How can a binder grip a surface where long, charged side chains lie among prolines, hydrophobic groups and polar backbone? That is the problem posed by this patch of helices and loops on the RutC family protein YjgH from Cyanophyceae, and the binder here is a nanobody.

Target sequence: MQPQWIKTDHHKATYEAFDYVPGVTASGNFAFISGQVGVEEDGGVSDNSETQIVRAFANLGEILKAVPANPRDVVDITTYHVGLREHLPLVSAEKKKFFGDWNPAWTAIGITDLAIEGLILEIRAVVLLPSMG

Starting nanobody: EVQLVESGGGLVQAGGSLRLSCAASGFTIDDEVMTWYRQAPGKEREWVAAINPNGVARYADSVKGRFTISRDNSKNTVYLQMNSLKPEDTAVYYCNVYPKNSGGLNGDYWGQGTQVTVSS

Computed backbone of the complex, before any changes:
């Protein structure tokens, strides 16, 4: 079954301001994607925030490609941020480019550290596999 | 300009076959996941099949064993071979891509679709 947005007027202005949705309903088989971070192919981490954020989404895209799946099949993401309020505008912009007109359920959480020094973003995703269609 | 153009649809009797094509322009399909969806009247658009750059494909259970997705990177084109067609396969078929460097506000692009009608 195709994923559907949960619709409500409750806190509508907040969901619009941060460009996300109250939630997503879905049924079927799911892939649970290990957290994706903005590491380069050689294992390096850029000290430029925008470069690192773009890389994190690109790395998520590579995993989706292997499934194969599209960003539209992603039903839920959790983003872990070092410096959340500082970086959120850039992360939101890159998220919008990645998902287009689709919005998975989204939780953004500020944290103190990620596993490799210099990382500022980790993306955890759950993907619907519509093999039951 | 990113563009997808589907073709190959038409009217066919149940049990018949059709081959759909999706010609891409404005980007190369070489490193992209290419996807077919379909939408019957009054129904939501549903996922049908996807293929990655290495040729790994997934199919909806309703078409598994009857449909085959393939790609020809030299022609920048994706195909959907549809065999053993059923009236339930009647729909507009759409090609979809999320190109890596779209440059636009949208994450994905859709073709205009091609009509497939399967008569009983």

Every verdict on binding, like every structure, comes from computation rather than measurement. Residues are numbered sequentially along each chain, not by an antibody scheme. Each candidate makes swaps in the best design so far and is compared with it.

What happens when the binder's CDR3 takes P to L at position 99 and G to R at position 107?

Result: Predicted affinity rises, and both swaps are kept. Neither new residue holds a steady target contact; previously, P99 had none and G107 only grazed target K97 and G100. Elsewhere, binder Y37 gains a hydrogen bond to target R72, and binder L105 settles against target K96 and K97. Binder D31 loses its salt bridge to target K65 but escapes the like charge of target E62, while binder T35 loses its hydrogen bond to target N70. The benefit may be indirect, through a reshaped loop.

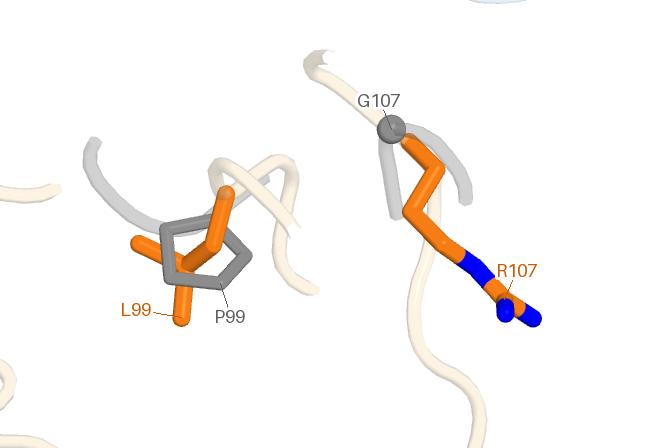
P to L at position 99 and G to R at position 107, with the old binder laid onto the new pose, old side chains gray and new ones orange; target residues, blue in close-ups, are too distant to appear here. Here and below, any dashes link polar atoms that lie close in one sampled model; only those that persist from model to model count as bonds in the text.

How does the binder fare with N to L at position 52 in CDR2 and N to S at position 96 in CDR3?

Result: The pair is predicted to diminish binding greatly and is dropped. Binder N52 had hydrogen-bonded to the backbone of target K65 and rested on P68, while binder N96 only brushed target N70. The candidate has no reliable pose. Leucine's side chain cannot form that bond, a plausible but unisolated cause.

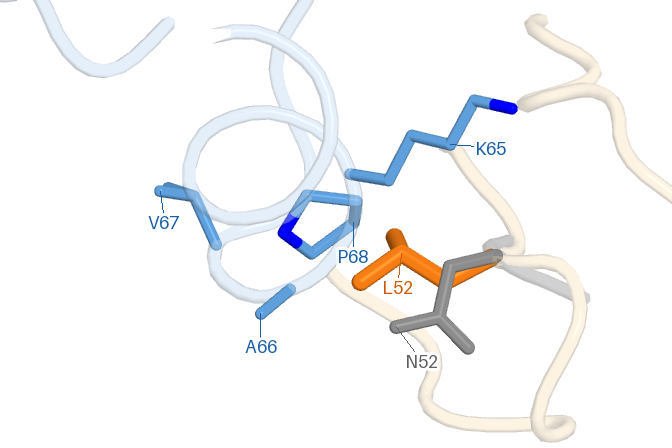
N to L at position 52, laid onto the earlier pose beside target K65 and P68.

What follows from R to V at position 58 in CDR2?

Result: Predicted affinity falls steeply, so arginine stays. Binder R58 had lain against target P68 and hydrogen-bonded to its backbone. The candidate cannot be placed with confidence, perhaps because valine has neither arginine's reach nor its hydrogen-bond donors.

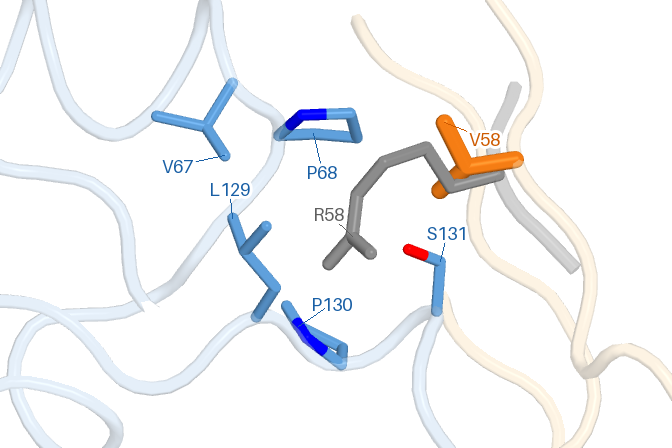
R to V at position 58, with target V67, P68 and L129.

Suppose CDR3 takes N to F at position 106 and D to Q at position 108. What then?

Result: These swaps are predicted to be very harmful and are discarded. Binder N106 had bonded to the backbones of target K97 and F98 and leaned on F98, and binder D108 had formed a salt bridge with target R72. No convincing pose emerges. Either the added bulk or the lost charge could be responsible.

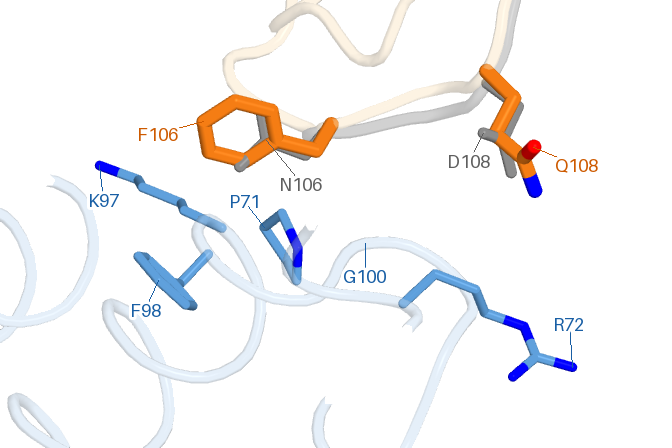
N to F at position 106 and D to Q at position 108, with target R72, K97 and F98.

What about T to H at position 35 in CDR1, together with N to L at position 106?

Result: Predicted affinity drops sharply, and neither swap is kept. Binder T35 had only skimmed target N70, whereas binder N106 engaged target K97 and F98. With the new pose uncertain, crowding by histidine and the loss of asparagine both remain possible explanations.

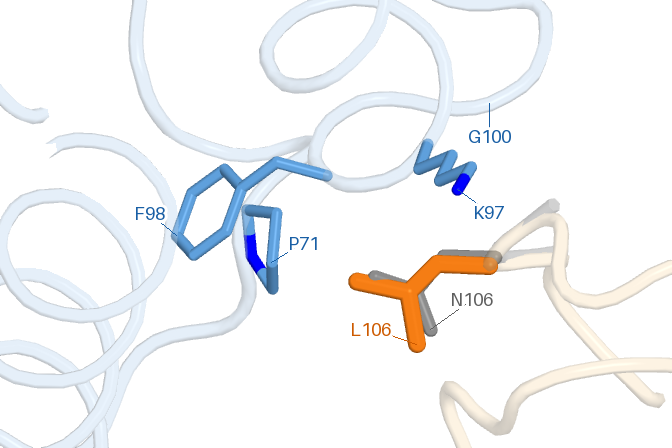
N to L at position 106, with target P71, K97 and F98.

What does Y to A at position 98 in CDR3 do?

Result: It is predicted to boost binding and is carried forward. Binder Y98 had covered target N70, P71 and R72 and hydrogen-bonded to the backbone of target F99. Alanine retains only the packing against N70. The contacts do not explain the gain, though the ring may have been costly to accommodate.

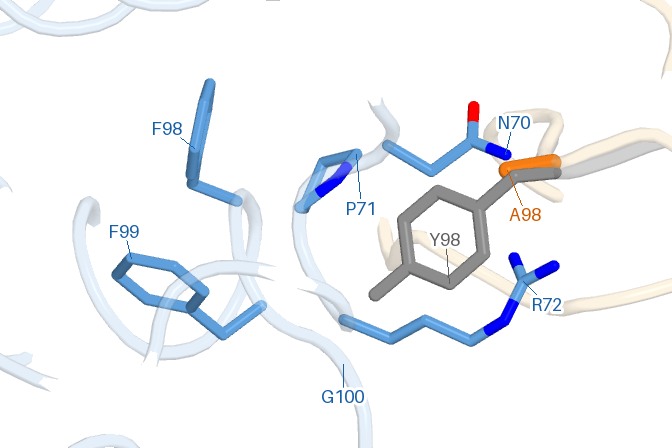
Y to A at position 98, with target N70, P71, R72 and F99.

How does N to V at position 52 turn out?

Result: A large loss of binding is predicted, so asparagine remains. Binder N52 had hydrogen-bonded to the backbone of target K65, and with valine there is no trustworthy pose. This lone swap suggests that the polar amide matters, which also fits the earlier leucine candidate.

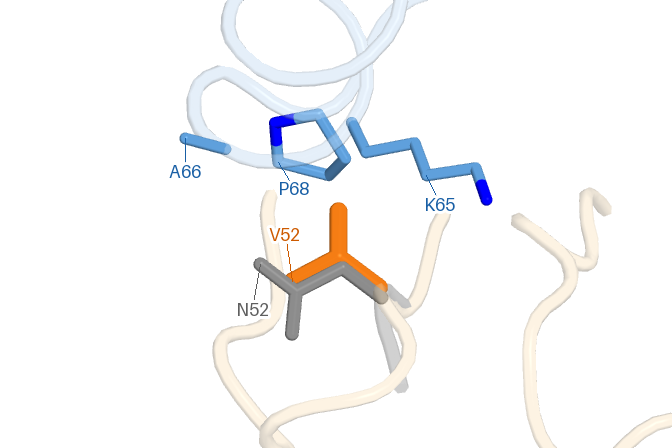
N to V at position 52, laid onto the earlier pose near target K65, A66 and P68.

What is the effect of N to G at position 106?

Result: Predicted affinity falls a long way, and the swap is rejected. Binder N106 had shared a backbone-to-backbone hydrogen bond with target K97. Glycine could in principle do the same, yet the candidate finds no dependable pose. The asparagine side chain may hold the loop in the shape that presents this bond.

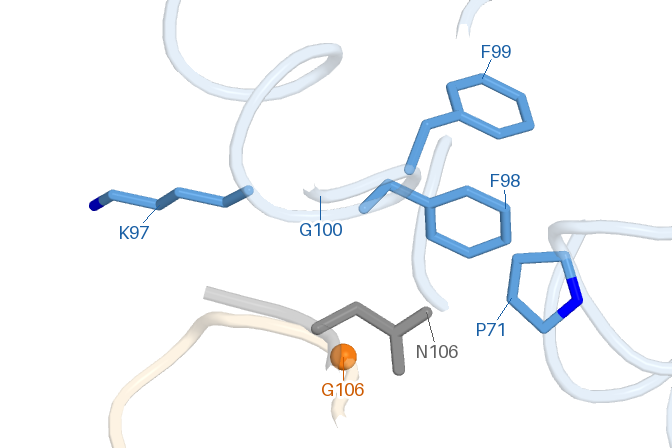
N to G at position 106, with target K97, F98 and G100.

What comes of I to V at position 51 in CDR2 plus D to S at position 108?

Result: The combination is predicted to diminish binding severely and is set aside. Binder position 51 goes from no lasting contact to a faint touch on target P68. Binder D108 had packed against target R72 and paired with its charge, whereas serine makes no steady contact. The lost salt bridge seems the likelier cause, although the swaps are not separated.

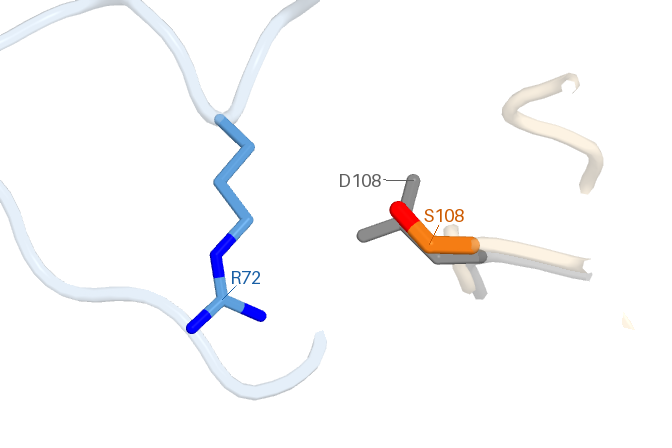
D to S at position 108, with target R72.

How does the binder respond to L to I at position 105 and N to D at position 106, both in CDR3?

Result: Predicted affinity plunges, and both are dropped. Binder L105 had rested on target K96 and G100, beside the bond from binder N106 to target K97. The candidate's placement is unreliable. Isoleucine branches nearer the backbone and aspartate adds a charge, and either might unsettle the loop.

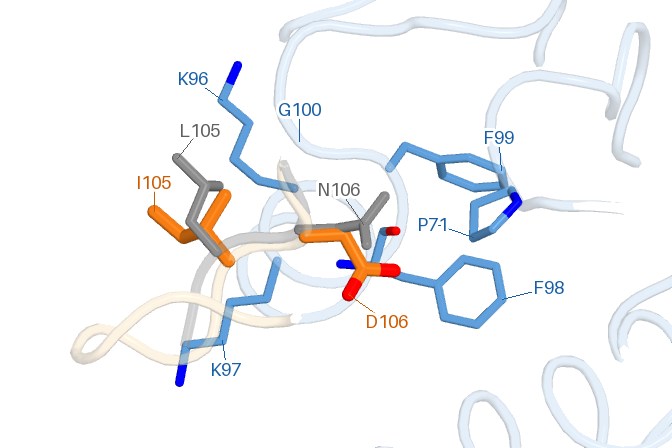
L to I at position 105 and N to D at position 106, with target K96, K97 and G100.

What happens with D to E at position 31 in CDR1 and L to W at position 105?

Result: The pair is predicted to be harmless but no real help, so it is not adopted. Binder E31 keeps the backbone hydrogen bond to target K65 that D31 made. Binder W105 lies against target K96 and K97, where leucine met K96 and G100, so a large ring appears to fit.

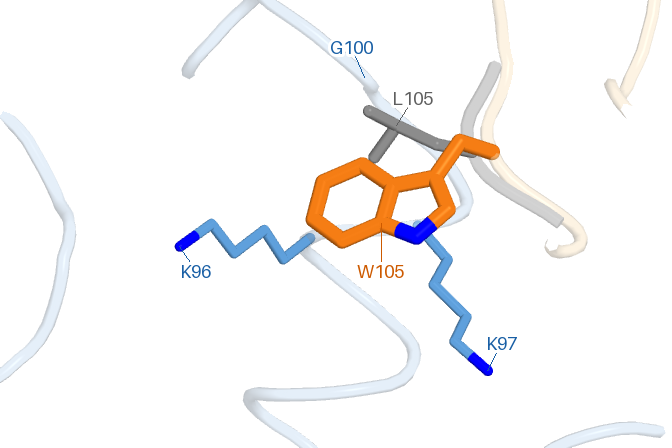
L to W at position 105, with target K96, K97 and G100.

What does V to L at position 33 in CDR1 bring?

Result: It is predicted to be very harmful, and valine stays. Binder V33 sits against target K65 and P68, while leucine leaves K65 and meets P68, A69 and N70. The longer side chain may disturb a snug fit.

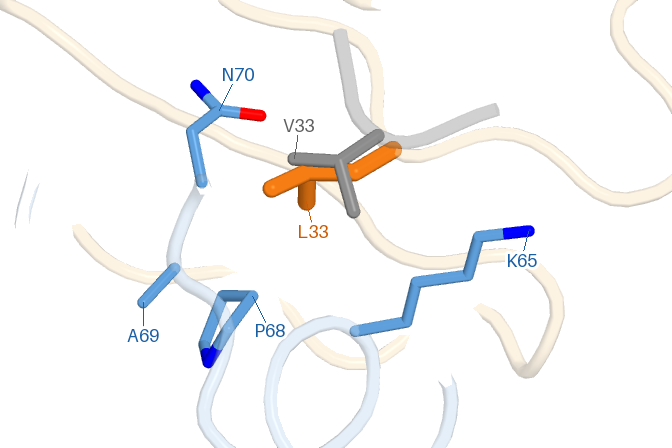
V to L at position 33, with target K65, P68, A69 and N70.

How does L to Y at position 105 fare?

Result: Predicted affinity rises, and tyrosine joins the best design so far. Its packing partners are target K96 and K97, in place of leucine's K96 and G100. A ring can lie along the hydrocarbon stems of lysines. Tryptophan reached the same residues without a gain, albeit alongside another swap, so tyrosine's size or hydroxyl may also matter.

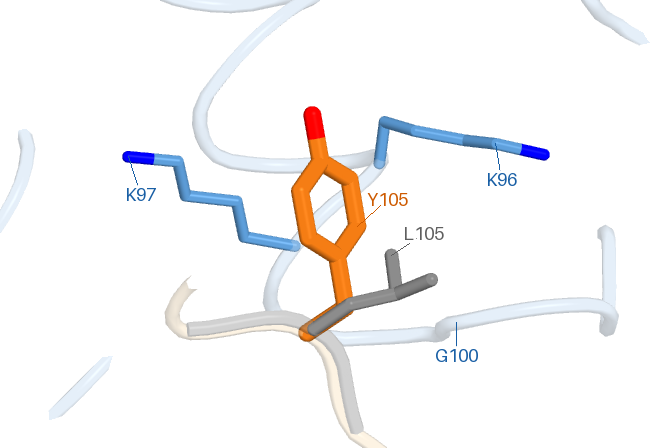
L to Y at position 105, with target K96, K97 and G100.

What if CDR3 takes Y to W at position 105 and R to Y at position 107?

Result: The swaps are predicted to diminish binding and are not kept. Binder W105 still contacts target K96 and K97, and binder N106 gains a hydrogen bond to the backbone of target F98. Binder R107 had grazed target G100 and D101, while Y107 has no steady partner. Removing a positive charge near target D101 might hurt, but the contacts give no clear explanation.

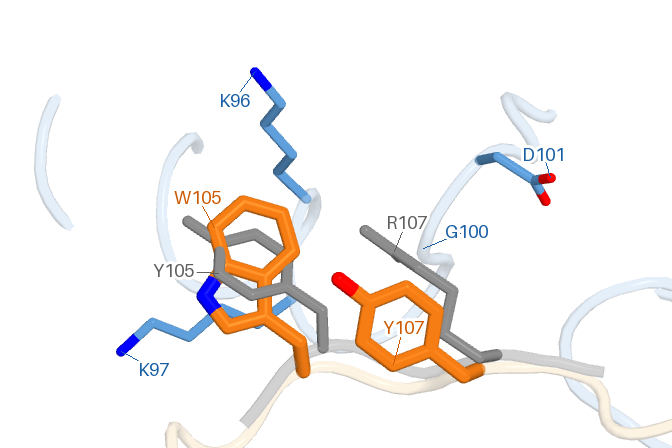
Y to W at position 105 and R to Y at position 107, with target K96, K97, G100 and D101.

What follows from D to Y at position 31 and Y to Q at position 105?

Result: Predicted affinity falls heavily, so neither is retained. Binder D31 had bonded through its backbone to target K65, and binder Y105 had lain on target K96 and K97. No credible pose is found. The ring lost at one position or the ring added at the other could account for it.

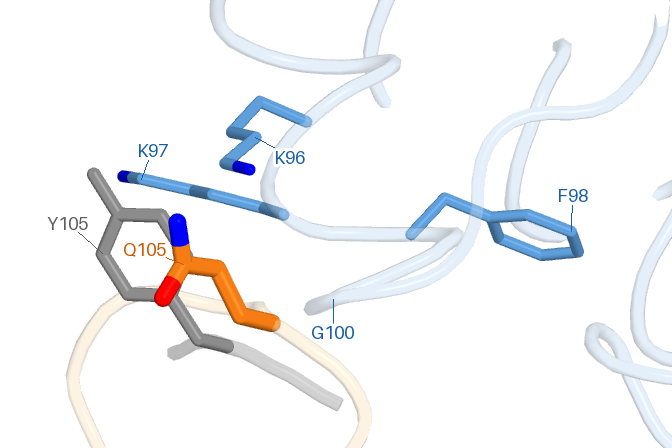
Y to Q at position 105, laid onto the earlier pose beside target K96 and K97.

With binder Y105 in place, what does V to L at position 33 do?

Result: It is again predicted to be harmful, by a smaller margin, and is discarded. Leucine once more trades target K65 for A69 and N70 while keeping P68. Binder N52 also loses its packing against target P68, suggesting that the extra bulk displaces a neighbour.

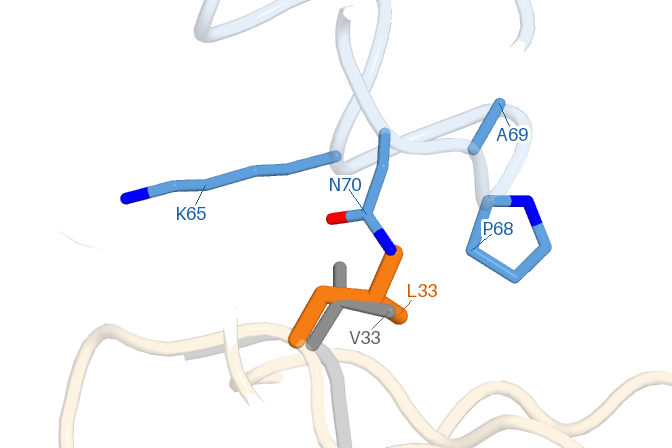
V to L at position 33, with target K65, P68, A69 and N70.

The best design overall carries Y to A at position 98, P to L at position 99, L to Y at position 105 and G to R at position 107. It is predicted to bind far better than the start, with a confidently modelled interface.

Final sequence: EVQLVESGGGLVQAGGSLRLSCAASGFTIDDEVMTWYRQAPGKEREWVAAINPNGVARYADSVKGRFTISRDNSKNTVYLQMNSLKPEDTAVYYCNVALKNSGGYNRDYWGQGTQVTVSS

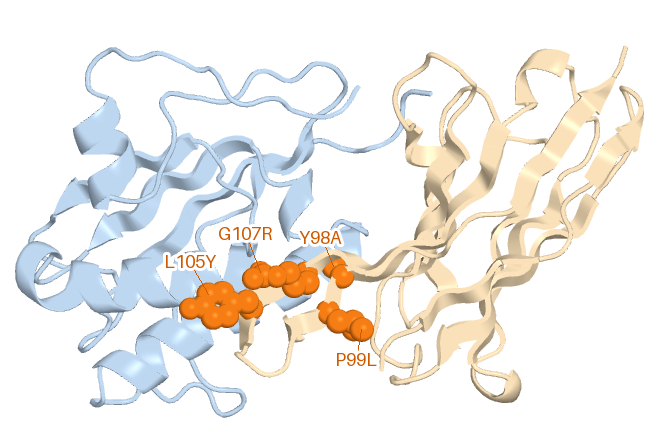
The final complex, with the target pale blue, the binder pale orange and side chains that differ from the start as orange spheres.

The predictions favor a binder that combines hydrogen bonds to the target's backbone with closely sized packing. Binder N52 and R58 supply polar side chains to the backbone along target K65 to P68, and binder N106 pairs backbone to backbone with target K97. An acid at binder position 108 appears to suit target R72. For packing, the predictions prefer a compact valine at binder position 33, a small alanine at 98 against target N70, and tyrosine at 105 along target K96 and K97. Binder D31 bonds to target K65 and framework W47 rests on target P130, though neither is tested alone, while binder L99 and R107 seem to help indirectly as a pair. The changes to avoid are hydrophobic replacements at binder positions 52 and 58, giving up asparagine at 106, extra bulk at 33 and, probably, removing the charge at 108.